# A nanobody interface with a gamma-glutamylcyclotransferase family protein

A phenylalanine on a helix, flanked by an arginine and joined by two leucines from another helical stretch, marks the site on this target, a gamma-glutamylcyclotransferase family protein from a Syntrophomonadaceae bacterium. All structures and binding outcomes here come from computational prediction, not measurement.

Target sequence: MGELVFVYGTLMREQGNHRRFFQGNPEVEFVDEGVVEGLGLYKVAAGYPGAVREKGAFTRGEVFRVSRRVLRSLDLLEDEGDLYIRRKTQVRLQSGAMVEAWVYLWNRKPDPKTRVSEHEQPWCSSSPTGKRIL

Starting nanobody: QVQLQESGGGLVQPGGSLRLSCAASGSTSRILVMGWYRQAPGKQREQVATILIYGGGRYADSVKGRFTISRDNAKNTVYLQMNSLKPEDTAVYYCNAFRLGRGGRHEDSWGQGTQVTVSS

Here is the predicted structure of the unmutated complex.
């Protein structure tokens, strides 16, 4: 079964879209927590983040194994090809292993003021300001 | 807006079966998840089963192995096959559609409900 996907926002466990798309879905399996080096994380909209390539940065998240059908549903959720672009990247798992996984990269230039510092990661929708979409 | 029309409810004896249908119309192009919730008298509405536009179904523990959700994307319709029905399955069953708009806005649409009654 499936494709590895690194997620760093609303699809992480305890976040809103995890419950709808991942939790209890037999075509989805949690693999491990992980980090992608060279990705900076930004609050690109109310309620969700986006990561872009950025030397010296890293983004913390989670790796799931998903069926190809679920990956197709994620492409729709992320508006792949417009808002996000799906790319393969190397992920360092908490176990220490390196794996190749899909990541959804923000396909816009982020506002530097919205950067999520590494010590504030992993991202959490309830942290920022109270303007959070549930 | 999405409009949802449920059908297939009724009265059935314990151990029997029913098949619920829910057809979506209107702005259906970005419906990512459809499913069924139920509400018994004096209880909170609870999730029964949901299904992704592409991918498998998710079930409440109380219905696993007895209920099967399926989806026909061409017809924008979701089905719930309910087998081995028990009196505790008695409730109004509501169809739900989760539509994702741009900017992360979420739109939940609800049907009017269809009554399922399981009694001897």
């Amino acid at each position: 079964m499936g494709e590895l996907v690194f997620v760093y926002g609303t699809l992480m466990r305890e976040q809103g879209n995890h419950r709808r798309f991942f939790q209890g879905n037999p075509e989805v399996e949690f693999v491990d927590e992980g980090v992608v080096e060279g990705l900076g994380l930004y609050k690109v909209a109310a309620g969700y983040p986006g990561a872009v390539r950025e030397k010296g940065a890293f983004t913390r998240g989670e790796v799931f194994r998903v069926s190809r059908r679920v990956l197709r549903s994620l492409d729709l959720l992320e508006d792949e090809g417009d808002l996000y672009i799906r790319r393969k990247t190397q992920v360092r798992l908490q176990s220490g292993a390196m794996v190749e996984a899909w990541v959804y990269l923000w396909n816009r230039k982020p506002d530097p003021k919205t950067r999520v510092s590494e010590h504030e990661q992993p991202w959490c929708s309830s942290s920022p300001t109270g303007k959070r979409i549930l | 807006q999405v409009q949802l029309q449920e059908s297939g409810g009724g009265l059935v004896q314990p151990g029997g079966s029913l098949r619920l249908s829910c057809a979506a119309s209107g702005s259906t192009s970005r419906i990512l998840v459809m499913g069924w919730y139920r509400q018994a008298p004096g209880k909170q509405r609870e999730q029964v089963a949901t299904i992704l536009i592409y991918g498998g179904g998710r079930y409440a523990d109380s219905v696993k192995g007895r209920f099967t959700i399926s989806r026909d994307n061409a017809k924008n319709t979701v089905y719930l096959q309910m087998n081995s029905l028990k009196p505790e399955d008695t409730a109004v069953y509501y169809c739900n559609a989760f539509r994702l708009g741009r900017g992360g806005r979420h739109e939940d649409s609800w049907g009017q409900g269809t009554q399922v009654t399981v009694s001897s």

Residues are numbered sequentially along each chain, not by an antibody scheme. Initially, the binder's Leu32, Val33, Leu52 and Phe98 surround target Phe21, while its Tyr54 lies along the helix bearing target Leu76 and Leu77. Each variant is made from the template, the best design so far.

## CDR3 and CDR2 around the helices

What does His106Gln in CDR3 do?

Result: It is predicted to be advantageous and enters the template. Histidine and glutamine both only graze target Asn17, so the contacts do not explain the gain.

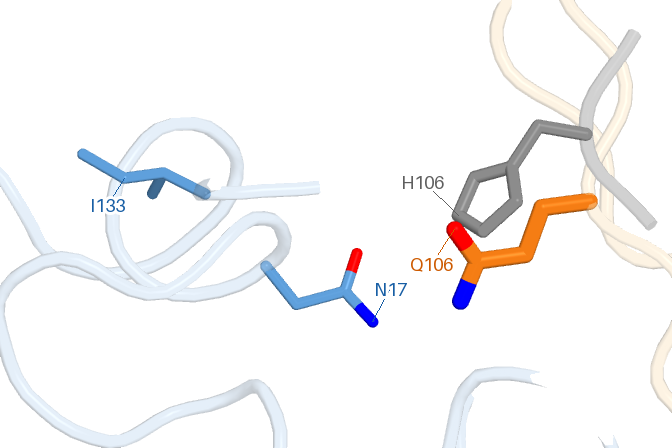
His106Gln is shown with target Asn17 and Ile133, the old side chain in gray, the new in orange and target residues in blue. In every panel, a dashed line is a polar contact in that particular model; the text follows the consensus of the predictions, so the two can differ.

How does Tyr54Gln in CDR2 fare?

Result: The substitution is predicted to be damaging. Tyrosine rests against target Arg69, Arg72, Ser73 and Leu76. Glutamine preserves the hydrogen bonds to Arg72 and Ser73 but packs only against Arg72, and binder Ile53 loses its contacts with this helix. The ring's broad surface is probably missed.

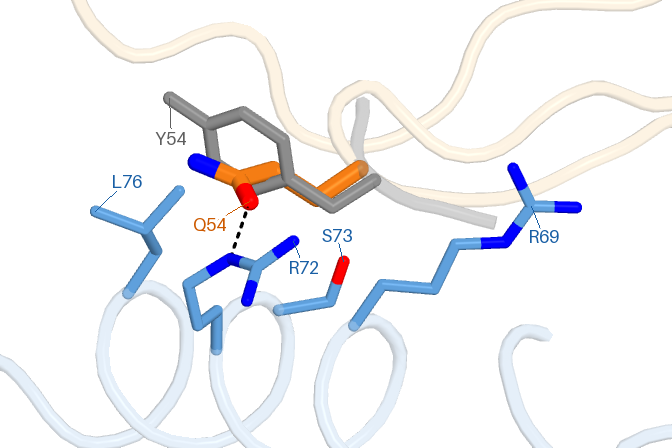
Tyr54Gln is shown with target Arg69, Arg72, Ser73 and Leu76.

What follows from Arg58Met, also in CDR2?

Result: Predicted to be advantageous, this variant becomes the template. Methionine gives up arginine's hydrogen bonds to the target backbone at Arg19 and Gln23 but stays against Gly24 and Asn25, while binder Leu52 gains contact with target Val70. An uncharged side chain may suit this loop better.

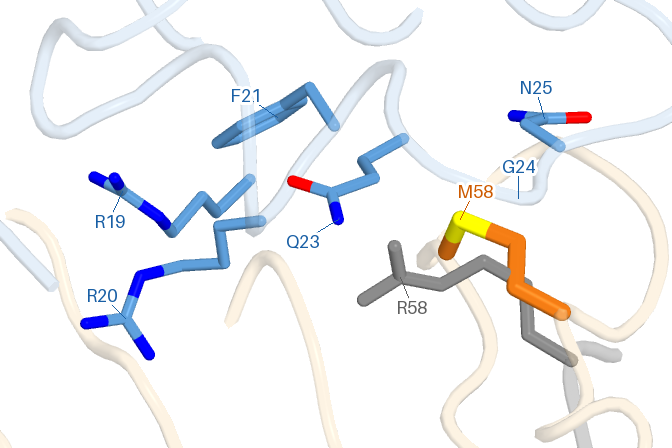
Arg58Met is shown with target Arg19, Gln23, Gly24 and Asn25.

## CDR1 and CDR2 across the site

What happens when Leu32Val shortens a CDR1 side chain?

Result: It is predicted to be tolerated, with no clear gain, so leucine stays. Valine still meets target Phe21, Leu76 and Leu77 and adds Ser73, suggesting that either aliphatic residue can cover this nonpolar patch.

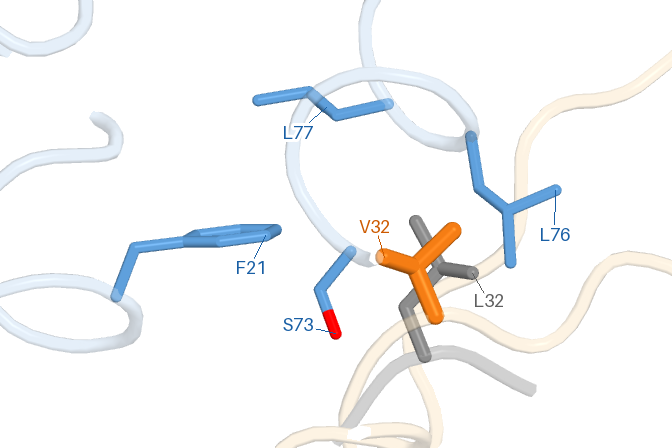
Leu32Val is shown with target Phe21, Ser73, Leu76 and Leu77.

How does Tyr54Glu compare with the template?

Result: Glutamate is predicted to be tolerated, about level with tyrosine, which is retained. It loses target Leu76 but keeps Arg69, Arg72 and Ser73, forming a salt bridge with Arg72. That charge pairing, unavailable to glutamine, may offset the lost packing.

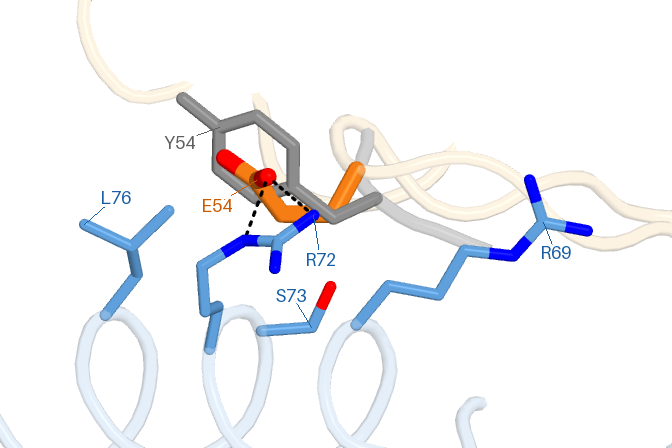
Tyr54Glu is shown with target Arg69, Arg72, Ser73 and Leu76.

What does the CDR2 pair Ile53Thr/Met58Leu do?

Result: The pair is predicted to be damaging. Threonine still touches target Leu76, though it offers less nonpolar surface, and leucine keeps target Asn25 but loses Gly24. Either substitution could be responsible.

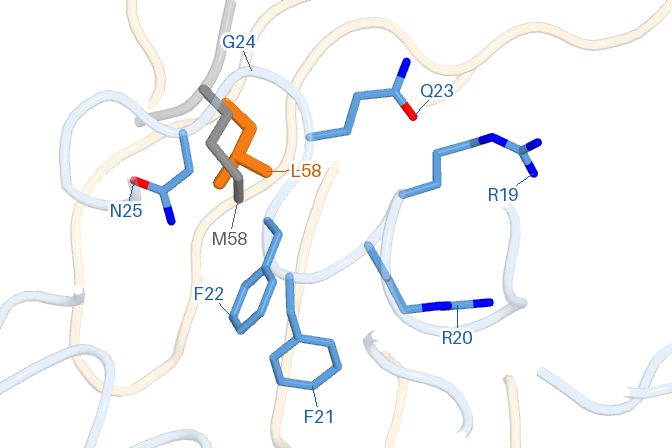
Met58Leu is shown with the target stretch from Arg19 to Asn25.

What comes of Gly55Arg/Asn96Gly, spanning CDR2 and CDR3?

Result: This variant is predicted to be severely damaging. In the template, Gly55 just brushes target Glu27 and Arg69, and Asn96 brushes target Arg20. The variant cannot be placed reliably on the target, so its contacts are unknown. Exchanging glycines might alter the shape of either loop.

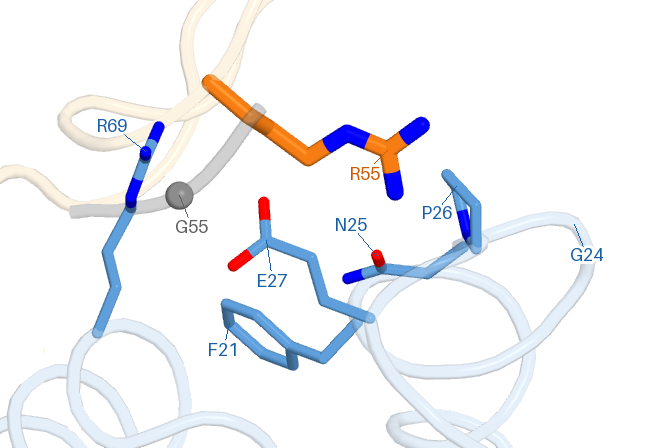
Gly55Arg is shown with target Pro26, Glu27 and Arg69.

What is the effect of Val33Tyr in CDR1?

Result: Tyrosine is predicted to be damaging here. Valine touches target Arg20 and Phe21, whereas tyrosine meets only Arg20, and binder Leu52 loses target Val70. The ring may be too large for the space beside Phe21.

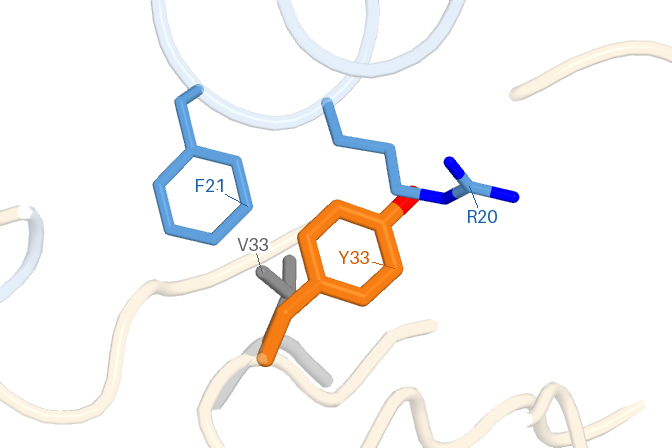
Val33Tyr is shown with target Arg20 and Phe21.

How does Tyr54Trp, which exchanges one aromatic residue for another, fare?

Result: It is predicted to be strongly damaging. Tryptophan keeps target Arg69 and Arg72, and its backbone still hydrogen-bonds to Ser73, but packing against Ser73 and Leu76 disappears. The larger ring apparently fits this helix poorly and has no salt bridge to compensate.

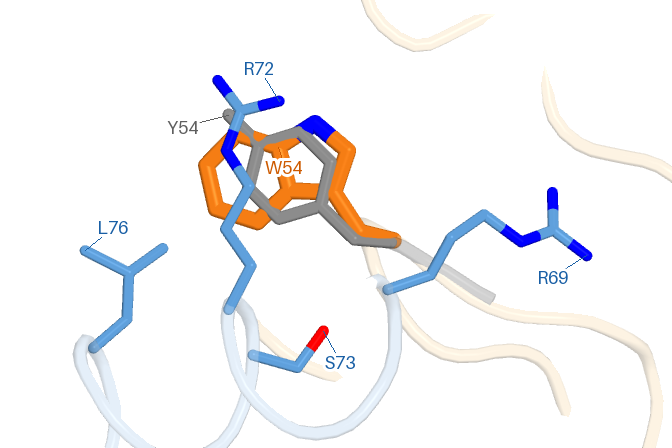
Tyr54Trp is shown with target Arg69, Arg72, Ser73 and Leu76.

## Target Arg20 and the following loop

What does the charge reversal Asp108Arg in CDR3 do?

Result: The reversal is predicted to be tolerated, and the template keeps aspartate. A salt bridge with target Arg20 gives way to two positive charges close together, so the contacts do not explain the unchanged outcome. Water may screen these charges.

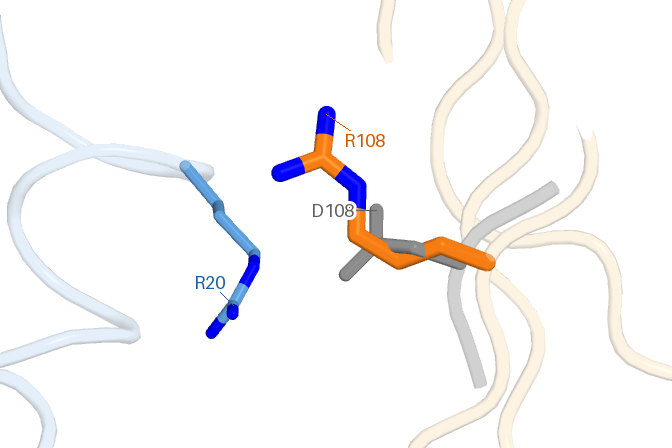
Asp108Arg is shown with target Arg20.

What happens with Met58Glu in CDR2?

Result: This substitution is predicted to be highly damaging. Glutamate keeps target Gly24 but loses Asn25. It finds no salt bridge, so holding its negative charge against the loop may cost hydration with little return.

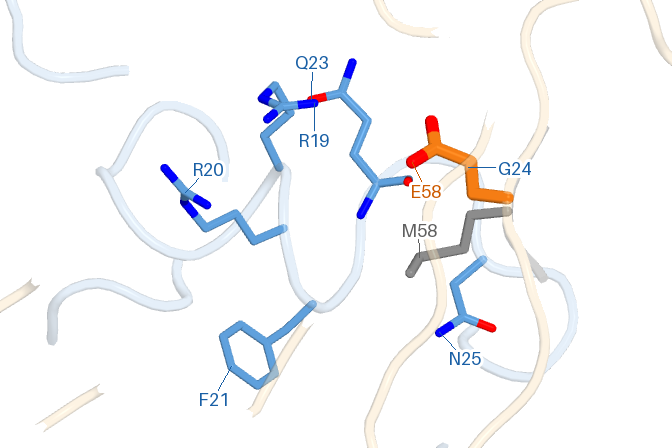
Met58Glu is shown with target Gln23, Gly24 and Asn25.

How does Met58Ala/Leu100Lys, in CDR2 and CDR3, compare?

Result: Together they are predicted to be advantageous, and both join the template. Alanine, though small, retains target Gly24 and Asn25. Lysine lies against target Leu77 as leucine does and adds a hydrogen bond to its backbone, as befits a hydrocarbon chain tipped with an amine. Elsewhere, binder Arg30 pairs with target Asp79, framework Gln47 bonds to the backbone of target Arg19, and binder Phe98 reaches Leu77. Neither substitution can be credited alone.

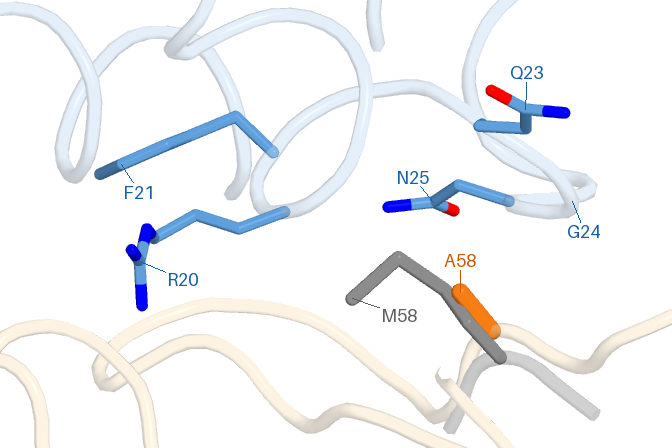
Met58Ala is shown with target Gln23, Gly24 and Asn25.

## CDR3 near target Leu77 and Leu83

What does Lys100Phe do?

Result: Phenylalanine is predicted to be damaging. It settles against target Asp79 and Leu83, abandoning both the packing and the hydrogen bond at Leu77. The new contacts seem not to make up for the old.

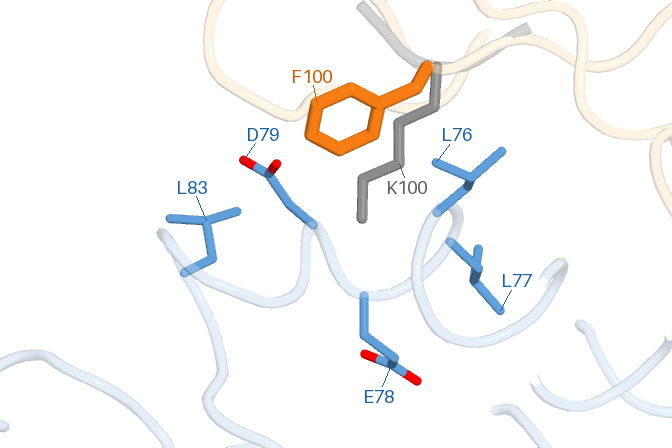
Lys100Phe is shown with target Leu77, Asp79 and Leu83.

What follows from Gly103Phe?

Result: The ring is predicted to be tolerated but brings no gain, so glycine stays. Glycine skims target Leu83, and phenylalanine only skims Tyr48 and Leu83, suggesting a peripheral position. Binder Lys100 loses its packing against target Leu77 without evident cost.

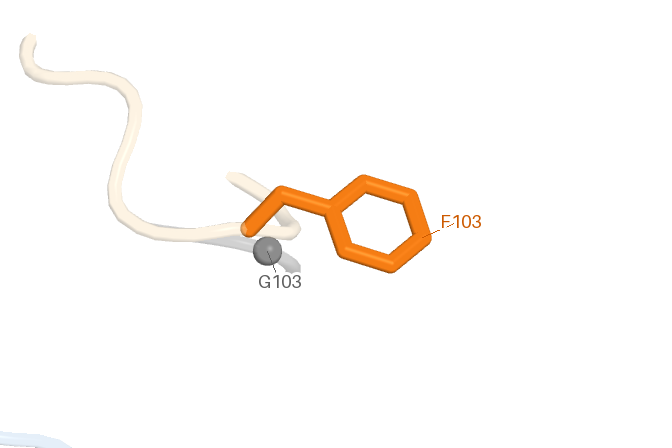
Gly103Phe is shown with no target residue near enough to draw.

How does Phe98Ile/Gly101Phe fare?

Result: The combination is predicted to be damaging. Binder Phe98 spans target Arg20, Phe21 and Leu77, while isoleucine reaches only Arg20. Position 101 makes no lasting contact in either form. Lost aromatic packing is a plausible cause, but replacing glycine could also disturb the loop.

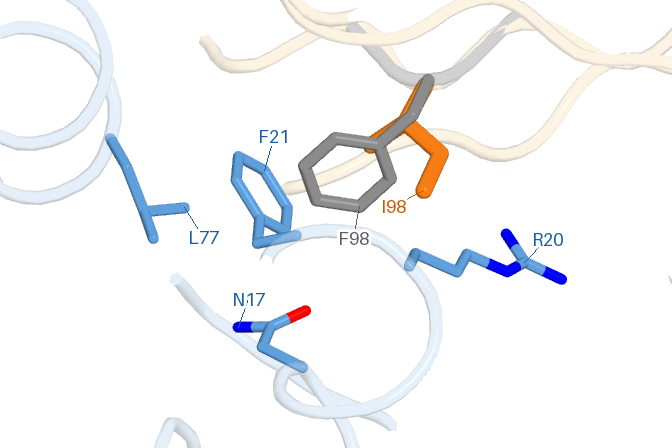
Phe98Ile is shown with target Asn17, Arg20, Phe21 and Leu77.

What comes of Gly57Ser/Gly104Arg, in CDR2 and CDR3?

Result: This pair is predicted to be damaging. Serine lightly touches target Gly24 and Asn25 as well as Pro26, which glycine already grazes. Arginine trades glycine's faint contact with target Leu83 for packing against target Trp106 and a backbone hydrogen bond to Tyr48. Meanwhile, binder Arg30 loses its salt bridge, and binder Tyr54 loses its contact with target Arg69 and its hydrogen bond to Arg72. These losses may outweigh the gains, and either substitution could cause them.

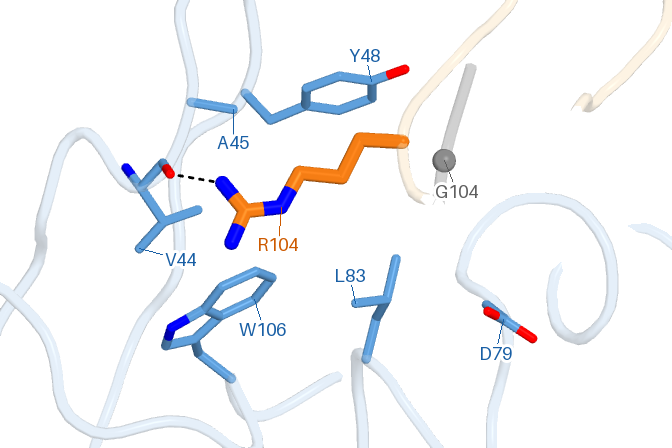
Gly104Arg is shown with target Tyr48, Asp79, Leu83 and Trp106.

## The whole interface

The best design carries Arg58Ala/Leu100Lys/His106Gln. It is predicted to be far better than the starting nanobody, with a confidently modelled interface.

Final sequence: QVQLQESGGGLVQPGGSLRLSCAASGSTSRILVMGWYRQAPGKQREQVATILIYGGGAYADSVKGRFTISRDNAKNTVYLQMNSLKPEDTAVYYCNAFRKGRGGRQEDSWGQGTQVTVSS

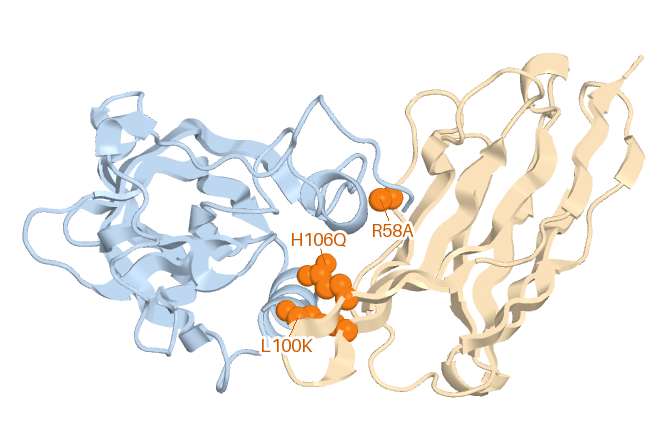
The final complex is shown with the target in pale blue, the binder in pale orange and side chains that differ from the start as orange spheres.

The predictions favor a nonpolar cover over target Phe21, Leu76 and Leu77: leucine or valine at binder position 32, compact valine at 33 and probably an aromatic ring at 98, alongside Leu52 and Ile53. At 54 they favor tyrosine, with glutamate a comparable choice beside target Arg72.

Around this core, they favor methionine at binder position 58, or alanine there combined with lysine at 100, whose amine can bond to the target backbone. Glutamine is preferred to histidine at 106 for unclear reasons, while 103 and 108 each accept a very different residue.

They argue against glutamine or tryptophan at 54, glutamate at 58, tyrosine at 33 and phenylalanine at 100. Replacing the glycines at 55, 57, 101 or 104 also calls for caution, although that evidence comes only from paired substitutions.